The target is a Lactococcus toxin of the RelE/ParE family, from a type II toxin-antitoxin system: MAHEFKLVFSEESKRYLKKIYDYIVLNFFSEISARRKVDLLLLGSEVLEKIPELGFDVFQKTGKKFLGMENIRILVIEKYLAVYQIDFEENTINIFRFLNIKTNYLRYLR

The starting binder is a nanobody, numbered sequentially along its chain rather than by an antibody scheme: DVQLQESGGGLVQAGGSLRLSCAASGSNIRFKIMGWWRQAPGKEREFVARITRGGSTDLADSVKGRFTISIDSAENTLALQMNRLKPEDTAVYYCFAFNDILYWGQGTQVTVSS

The predicted pose of the binder on its target:
């Protein structure tokens, strides 16, 4: 039985979604493509409500914490990373950031 | 790159059956997890079913006992057998597949008439 987790998006993650949307509209002149990309990230994140541990545990995989935080997981959604934490007390999936897979996310590990 | 293609959607009378398929093109990756989500008009997207490479399955309560999920691991072909369909099963059905990267299909329309 899947857990009943709910997504919670940080302000930074919401700003990133807007940045992706705006970038595609301004550079590729396509609101359809922009919407499709944002929907990809939203749909991918919603999988975590049913499969919370789908993303890899950053510390277990790398030996380092993400921005000093424990229990951070990363789910790769096509060419993007969703950085999140599972809150078992509140039954929430807290999405902290989205990153493009080409981003040097190693700068966030310490 | 991996592309997921759904097929088998369509119009069916209530009480009928449909079989959806999802195949990966451009790769022979053995996915660890595959499954289905759906979205009805004006409603939030919802989980339908998932299956792991080891054969473990999980289905939403609303479809349990009526839907069966399976994969052919040799061909990376996912199927969803939908029996005793109801009008509330009307939705766009999206395939997903995961092997370290999560991929989505384009969606296939299922319409169940009264």
């Amino acid at each position: 039985m899947a857990h009943e987790f709910k997504l919670v998006f940080s302000e930074e993650s919401k700003r990133y979604l807007k940045k992706i949307y705006d970038y595609i509209v301004l550079n590729f002149f396509s609101e359809i493509s922009a919407r499709r990309k944002v929907d990809l990230l939203l749909l991918g994140s919603e999988v975590l409500e049913k499969i919370p541990e789908l993303g890899f545990d950053v510390f277990q995989k790398t030996g380092k914490k993400f921005l000093g935080m424990e229990n951070i997981r990363i789910l790769v959604i096509e060419k993007y990373l969703a950085v999140y934490q599972i809150d078992f007390e509140e039954n929430t999936i807290n999405i902290f950031r989205f990153l493009n897979i080409k981003t040097n996310y190693l700068r966030y590990l310490r | 790159d991996v592309q997921l293609q759904e097929s088998g959607g369509g119009l069916v009378q209530a009480g009928g059956s449909l079989r959806l398929s999802c195949a990966a093109s451009g790769s022979n990756i053995r996915f660890k997890i595959m499954g289905w989500w759906r979205q009805a008009p004006g409603k939030e997207r919802e989980f339908v079913a998932r299956i792991t490479r080891g054969g473990s399955t999980d289905l939403a309560d609303s479809v349990k006992g009526r839907f069966t999920i399976s994969i052919d691991s040799a061909e990376n072909t996912l199927a969803l057998q939908m029996n005793r369909l109801k009008p509330e099963d009307t939705a766009v059905y999206y395939c997903f597949a995961f092997n370290d990267i999560l991929y989505w299909g384009q969606g296939t329309q299922v319409t169940v008439s009264s």

The site combines a helical face of the target (Leu40, Leu43, Gly44, Glu46, Val47, Lys50), a strand (Leu75, Val76, Ile77) and loop residues (Ile51, Leu54, Glu78). The binder's framework covers the helix, while its CDR3 loop runs along the strand. All structures and binding effects here come from computation, and none from experiment. Each round alters the template, the best design so far.

## Round 1: position 101

The binder's Ile101, in CDR3, rests against the target's Val76 and Glu78 and is changed to Val. Predicted affinity rises relative to the starting design.

Val101 keeps both contacts, and the neighboring Leu102 now also reaches the target's Leu75. A shorter branched side chain may let the loop settle closer to the strand. This variant becomes the template.

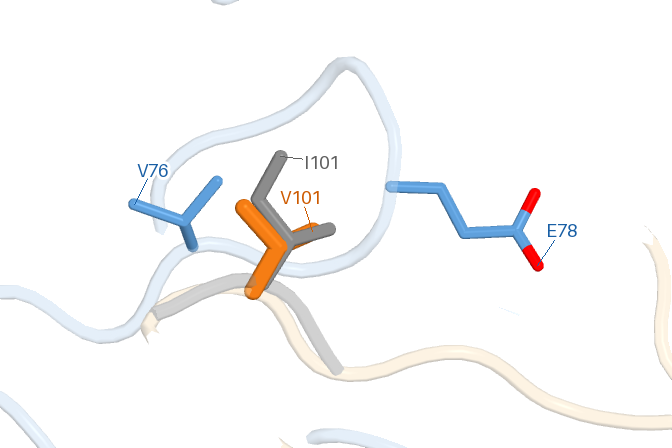
Ile101 to Val beside the target's Val76 and Glu78, with the old side chain gray, the new one orange and target residues blue. Only one of the repeated predictions is pictured each time, with dashes for its possible hydrogen bonds; the description keeps to bonds found in a majority of the models.

## Round 2: positions 50 and 98

The substitutions are Arg50 to His in CDR2 and Phe98 to His in CDR3. Arg50 touches the target's Ile51, and Phe98 its Leu54 and Leu75. Modelled recognition of the target is much better.

His50 stays on Ile51, while His98 keeps Leu54 and gives up Leu75. Compact, partly polar rings may suit this edge of the hydrophobic patch, though neither substitution can be credited alone. Both enter the template.

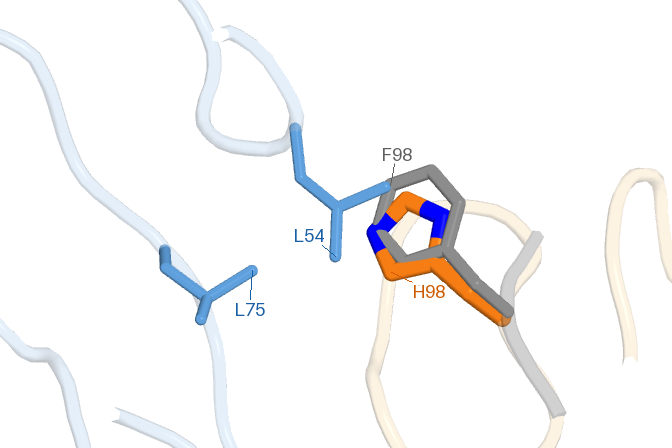
Phe98 to His, with the target's Leu54 and Leu75.

## Round 3: positions 50 and 103

Next come His50 to Asn and Tyr103 to Met. His50 lies against the target's Ile51, whereas Tyr103 only grazes its Glu78. This binder is predicted to bind far more weakly than the template.

Asn50 has little contact with Ile51, and Met103 remains marginal at Glu78. A small amide probably covers isoleucine less well than a ring does, but losing the tyrosine may matter too. The template stands.

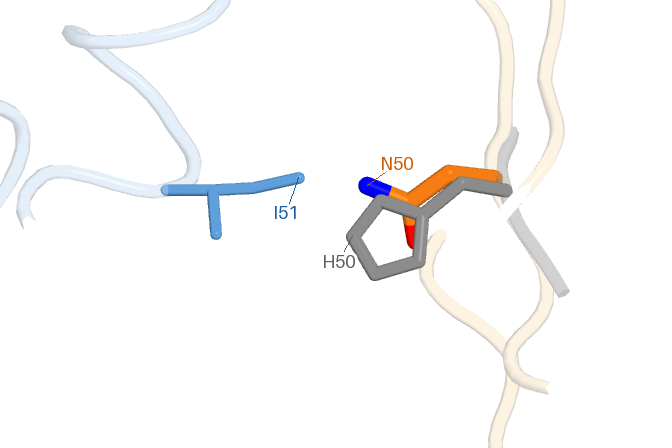
His50 to Asn, with the target's Ile51.

## Round 4: positions 33 and 102

This round pairs Ile33 to Tyr, in CDR1, with Leu102 to Val. Ile33 contacts the target's Ile51. Leu102 sits among its Gly44, Val47, Leu75 and Ile77, and forms backbone hydrogen bonds with Val76 and Glu78. Introduce the pair and you get a steep decline in computed binding.

Tyr33 meets Leu54 instead of Ile51. Val102 preserves the hydrogen bonds but packs only on Leu75, suggesting that it is too short to span the space between strand and helix. Neither is kept.

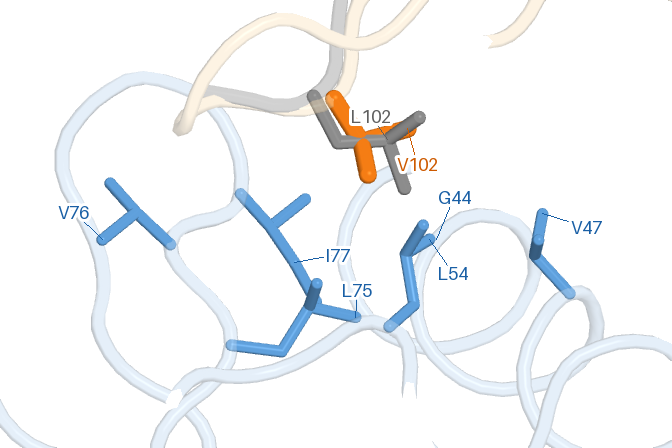
Leu102 to Val, with the target's Gly44, Val47, Leu54 and Leu75 to Ile77.

## Round 5: positions 102 and 103

Leu102 to Asn alters the residue bridging the target's helix and strand, and Tyr103 to Thr alters its neighbor at the fringe of Glu78. In the prediction, the combination appears highly detrimental to binding.

The variant has no reliable placement on the target, so its contacts cannot be read. A polar amide among nonpolar side chains is a plausible cost, although Thr103 may contribute. Both are discarded.

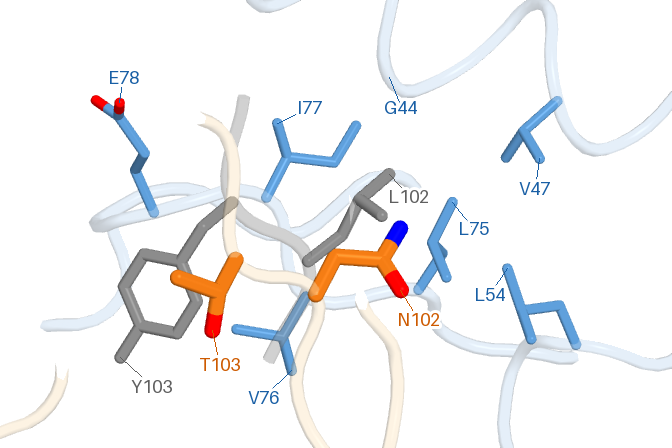
Leu102 to Asn and Tyr103 to Thr, with target residues including Val47, Leu75 and Glu78.

## Round 6: position 103

Tyr103, which just brushes the target's Glu78, is changed to Asn on its own. Predicted affinity falls relative to the template.

Asn103 brushes Glu78 too, so the contacts do not explain the loss. The tyrosine might help support the shape of CDR3, and it stays.

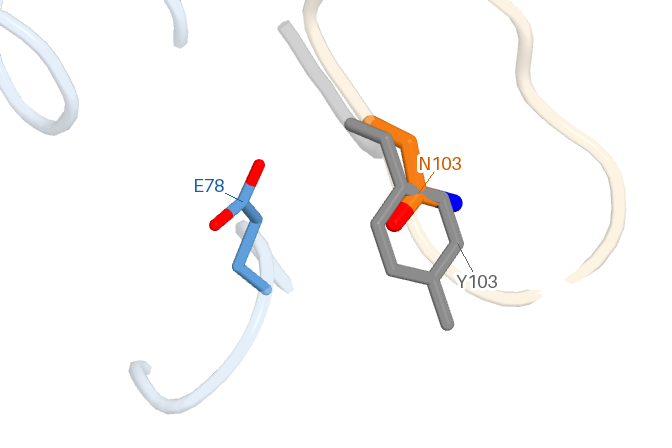
Tyr103 to Asn, with the target's Glu78.

## Round 7: positions 99, 100 and 102

The substitutions are Asn99 to Asp, Asp100 to Glu and Leu102 to Met. Asn99 has no stable partner, Asp100 skims the target's Val76, and Leu102 fills the space between helix and strand. Modelled recognition of the target is better.

Asp99 and Glu100 remain as peripheral as their predecessors. Met102 retains Gly44, Val47, Leu75 and the backbone hydrogen bonds, but loses Ile77. Its flexible nonpolar chain may fit more comfortably, or the acidic residues may influence the loop; the contacts do not settle which. All three join the template.

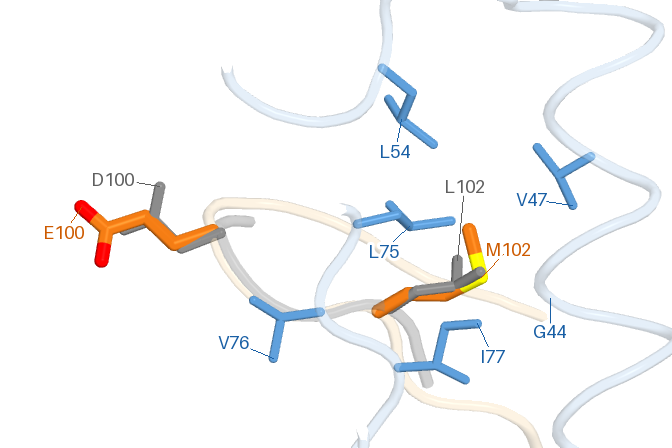
Leu102 to Met and Asp100 to Glu, with target residues including Gly44, Val47, Leu75 and Val76.

## Round 8: positions 98 and 101

His98 to Trp is combined with Val101 to Gln. His98 leans on the target's Leu54, and Val101 on its Val76 and Glu78. This variant is expected to bind much more weakly than the template.

No dependable arrangement of the complex emerges. Tryptophan could crowd the Leu54 edge, and glutamine lacks the branched shape that suits an extended backbone. The template is unchanged.

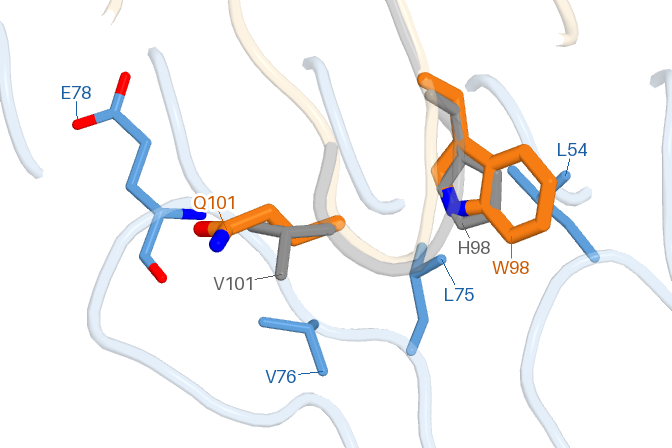
Val101 to Gln and His98 to Trp, with the target's Leu54, Leu75, Val76 and Glu78.

## Round 9: position 96

The binder's Phe96 began against the target's Ile51 and in the current template lies on Val47. Introduce Phe96 to Val and you get a sharp drop in predicted binding.

The binder's position becomes uncertain. As this is the only substitution, it suggests that being hydrophobic is not enough here, and that the ring's size or shape matters. Phe96 is retained.

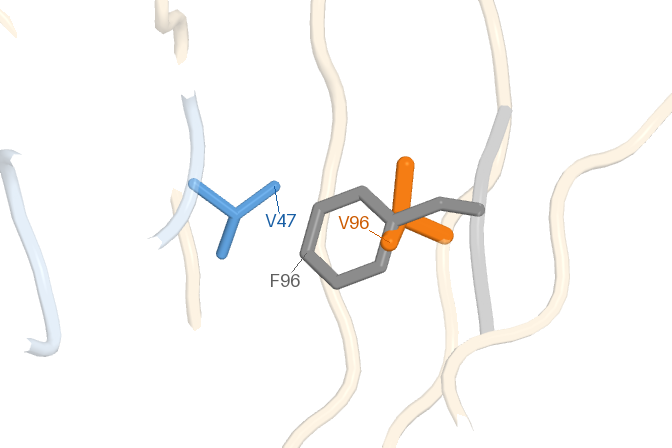
Phe96 to Val, with the target's Val47.

## Round 10: positions 100 and 103

Glu100 to Val and Tyr103 to Ala affect residues that hardly reach the target, near its Val76 and Glu78 respectively. Together they appear very harmful to modelled binding.

The model cannot place this variant with confidence. So little direct contact is at stake that an effect on loop shape seems plausible, in keeping with round 6. Neither is adopted.

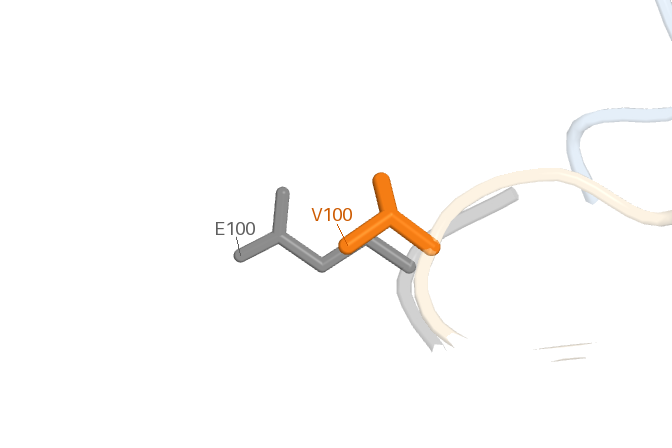
Glu100 to Val, with no target residue near enough to be drawn.

## Round 11: positions 58, 100 and 102

Here the changes are Asp58 to Tyr in CDR2, Glu100 to Asp and Met102 to Glu. Asp58 has no lasting contact, Glu100 skims the target's Val76, and Met102 touches its Gly44, Val47 and Leu75. Predicted affinity falls far below the template's.

No trustworthy binding geometry results. Earlier templates carried Asp100, so suspicion falls more on burying a carboxylate at 102, though Tyr58 is not tested separately. The set is dropped.

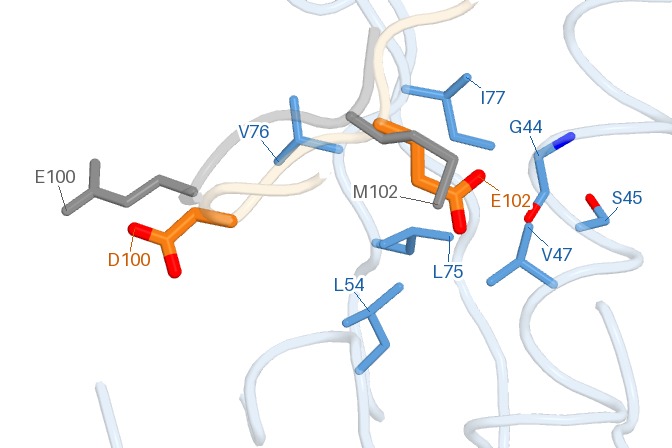
Met102 to Glu and Glu100 to Asp, laid onto the earlier design's pose, with target residues including Gly44, Val47 and Leu75.

## Round 12: positions 33 and 102

Ile33 to Leu changes a contact with the target's Ile51, and Met102 to Arg changes the side chain amid its Gly44, Val47 and Leu75. Computed recognition of the target is much poorer.

The docking is again uncertain. Arginine is long like methionine, but its charged tip would probably be costly to bury. Leu33 may share the blame, and both are left behind.

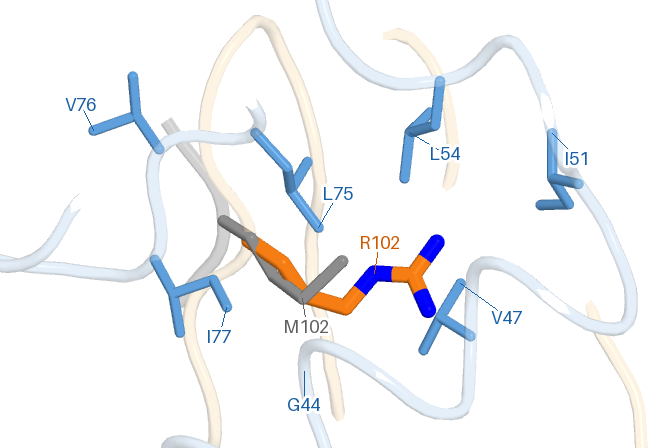
Met102 to Arg, laid onto the earlier design's pose, with target residues including Gly44, Val47 and Leu75.

## Round 13: positions 50, 98 and 100

His50 to Arg and His98 to Phe restore the starting residues opposite the target's Ile51 and Leu54, while Glu100 to Pro alters the loop near its Val76. This binder is predicted to bind far more weakly than the template.

It finds no convincing pose. The result agrees with round 2, but proline also restricts the backbone and removes an amide hydrogen, which could disturb CDR3 by itself. The template holds.

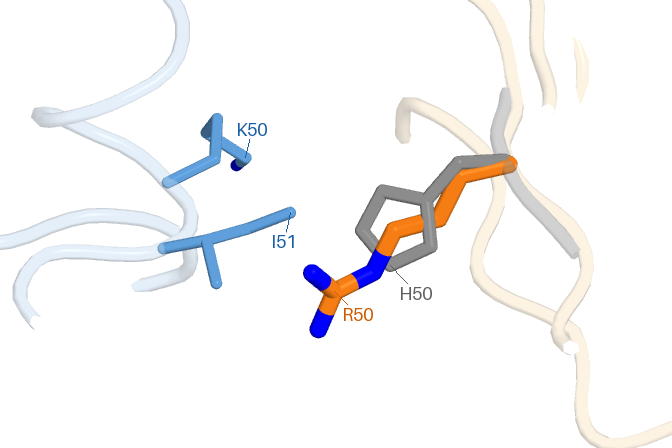
His50 to Arg, laid onto the earlier design's pose, with the target's Lys50 and Ile51.

## Round 14: positions 33, 96 and 98

Ile33 to Leu, Phe96 to Met and His98 to Val replace residues touching the target's Ile51, Val47 and Leu54, respectively. Make these changes and you get a large decline in expected binding.

Each new residue keeps its partner, yet other contacts shift. The binder's Lys32 hydrogen-bonds to the backbone of the target's Leu54, and its Glu100 meets the target's Phe56 and forms a salt bridge with Lys61. Meanwhile, the binder's Trp37 contact and Arg45 salt bridge with Glu46 disappear, as does Val101's contact with Glu78. Removing both rings may tilt the binder, with the new interactions failing to compensate. None is carried forward.

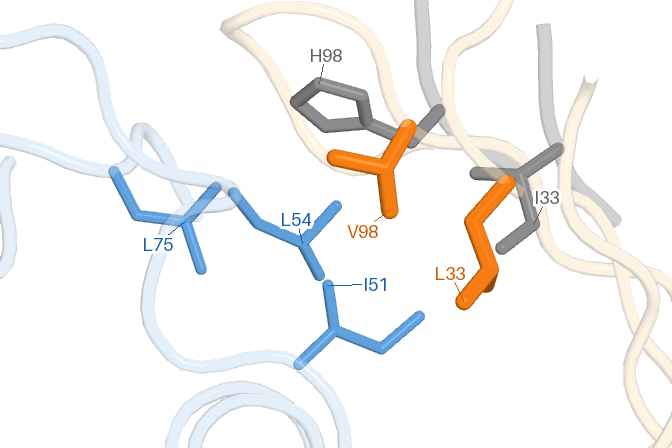
His98 to Val and Ile33 to Leu, with the target's Ile51, Leu54 and Leu75.

## Round 15: positions 33, 101 and 103

This round combines Ile33 to Leu, Val101 to Lys and Tyr103 to Leu. Ile33 rests on the target's Ile51, Val101 on its Val76 and Glu78, and Tyr103 at the margin of Glu78. The trio appears strongly detrimental to predicted binding.

Lysine might in principle pair with Glu78, but the complex is too uncertain to show this. Losing the compact valine or the tyrosine may outweigh any attraction. The template remains.

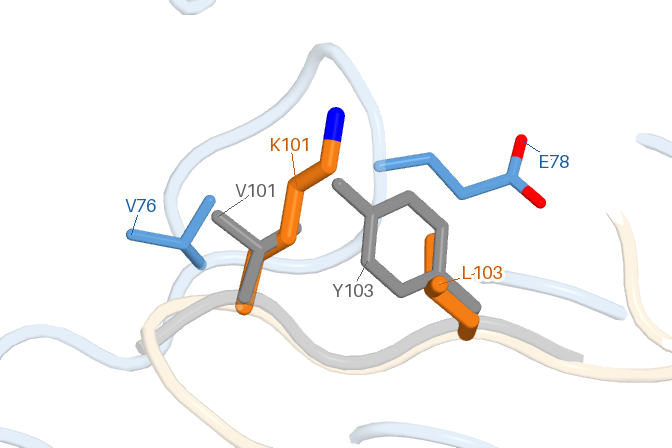
Val101 to Lys and Tyr103 to Leu, with the target's Val76 and Glu78.

## Round 16: positions 96, 101 and 102

The substitutions are Phe96 to Glu, Val101 to Asn and Met102 to Leu. Phe96 covers the target's Val47, Val101 lies along its strand, and Met102 reaches both surfaces. Modelled affinity drops steeply relative to the template.

No clear binding mode is found. Leucine served at 102 in earlier templates, so the likelier causes are a charge facing Val47 and an amide facing Val76. All are set aside.

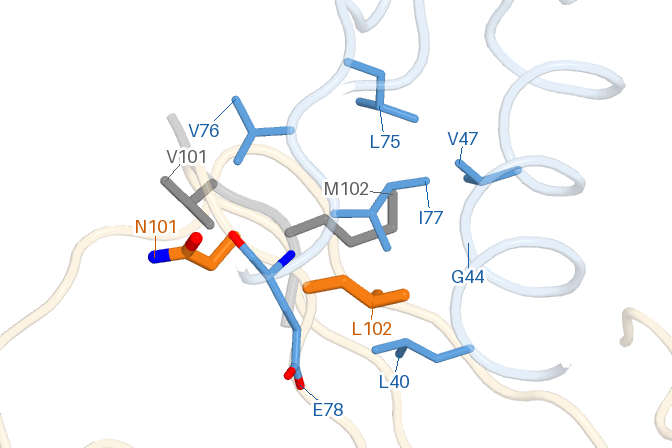
Met102 to Leu and Val101 to Asn, with target residues including Val47, Leu75, Val76 and Glu78.

## Round 17: positions 33, 50 and 103

Ile33 to Ser and His50 to Met change the residues that share the target's Ile51, and Tyr103 to Lys changes the one skirting its Glu78. Predicted recognition of the target is far poorer.

Met50 still contacts Ile51, but Ser33 has no consistent partner, and Lys103 scarcely reaches Glu78. Thinner coverage of Ile51 and the missing tyrosine could both contribute. The template is kept.

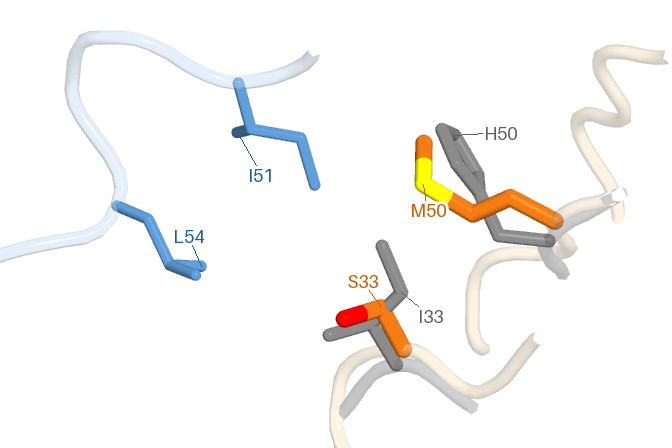
His50 to Met and Ile33 to Ser, with the target's Ile51 and Leu54.

## Round 18: position 96

Phe96 to Ser is the sole substitution, at the binder's contact with the target's Val47. This variant is computed to bind much more weakly than the template.

Its placement is unreliable, as with valine in round 9. Since one replacement is polar and the other nonpolar, the shared problem is probably the loss of the large ring. Phe96 stays.

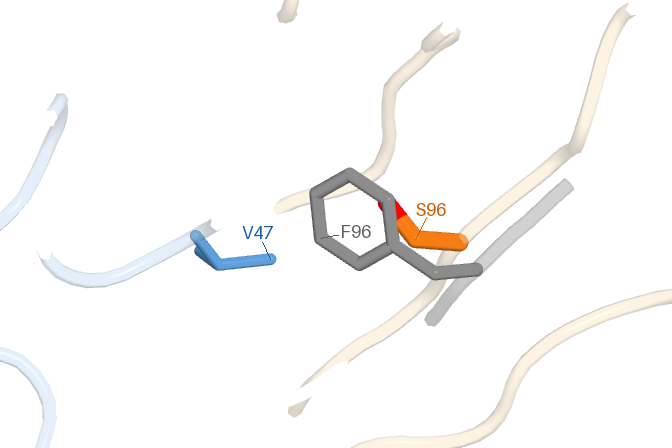
Phe96 to Ser, with the target's Val47.

## Round 19: positions 50 and 101

His50 to Ile alters the contact with the target's Ile51, and Val101 to Tyr the contact with its Val76 and Glu78. Introduce both and you get a large loss of predicted binding.

The model offers no firm pose. Tyrosine may be too bulky beside the strand, and isoleucine may not reproduce histidine's flat contact, but the effects cannot be separated. Neither is taken up.

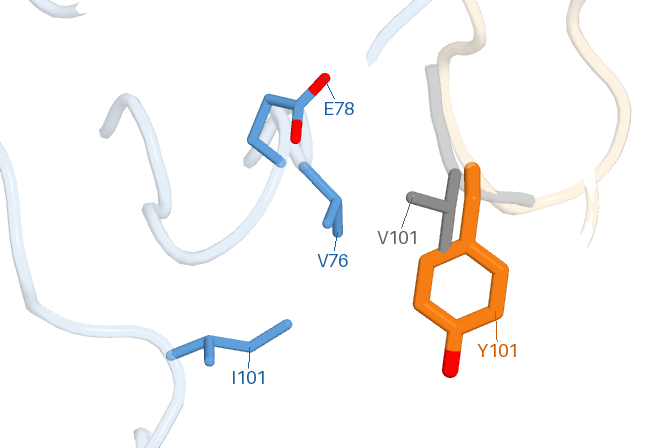
Val101 to Tyr in the binder, with the target's Val76, Glu78 and Ile101.

## What the target asks of a binder

The best design overall is the template from round 7: DVQLQESGGGLVQAGGSLRLSCAASGSNIRFKIMGWWRQAPGKEREFVAHITRGGSTDLADSVKGRFTISIDSAENTLALQMNRLKPEDTAVYYCFAHDEVMYWGQGTQVTVSS

It carries Arg50 to His, Phe98 to His, Asn99 to Asp, Asp100 to Glu, Ile101 to Val and Leu102 to Met. It is predicted to bind far better than the starting nanobody, with moderate confidence in the modelled interface.

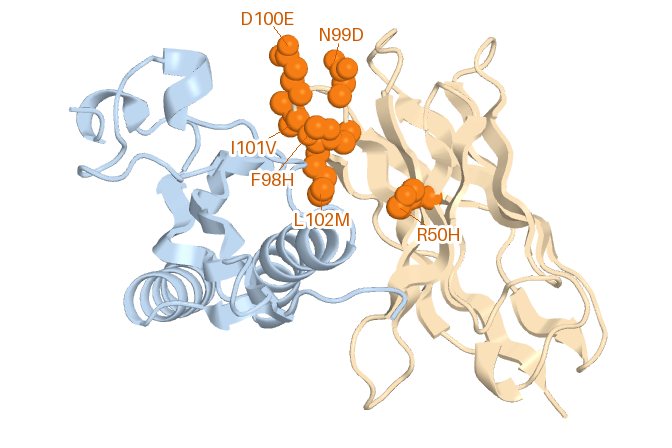
The final complex, with the target pale blue, the binder pale orange and side chains that differ from the start as orange spheres.

The predictions favor a binder that covers the target's hydrophobic helical face while pairing with its strand. In CDR3, that means a small branched residue at 101, best Val, and a nonpolar residue with enough reach at 102, Met or Leu, whose backbone bonds to the target's Val76 and Glu78. They also favor Phe96 over the target's Val47, Ile33 and His50 on its Ile51, and His98 on its Leu54. Tyr103 is worth keeping despite its slight contact.

The framework supplies the rest, although no round varies it. The binder's Trp104 covers the target's Leu40, Leu43, Gly44 and Val47, its Trp37 lies on Glu46 and Val47, and its Phe47 meets Lys50. Its Arg45 forms a salt bridge with the target's Glu46, and its Gln106 a hydrogen bond with Arg36.

The predictions argue most directly against shrinking Phe96 or exchanging Tyr103 for Asn. Less certainly, because these substitutions come in combinations, they disfavor short, polar or charged side chains at 102, bulky or polar ones at 101, and changes that uncover the target's Ile51 or break the salt bridge to its Glu46.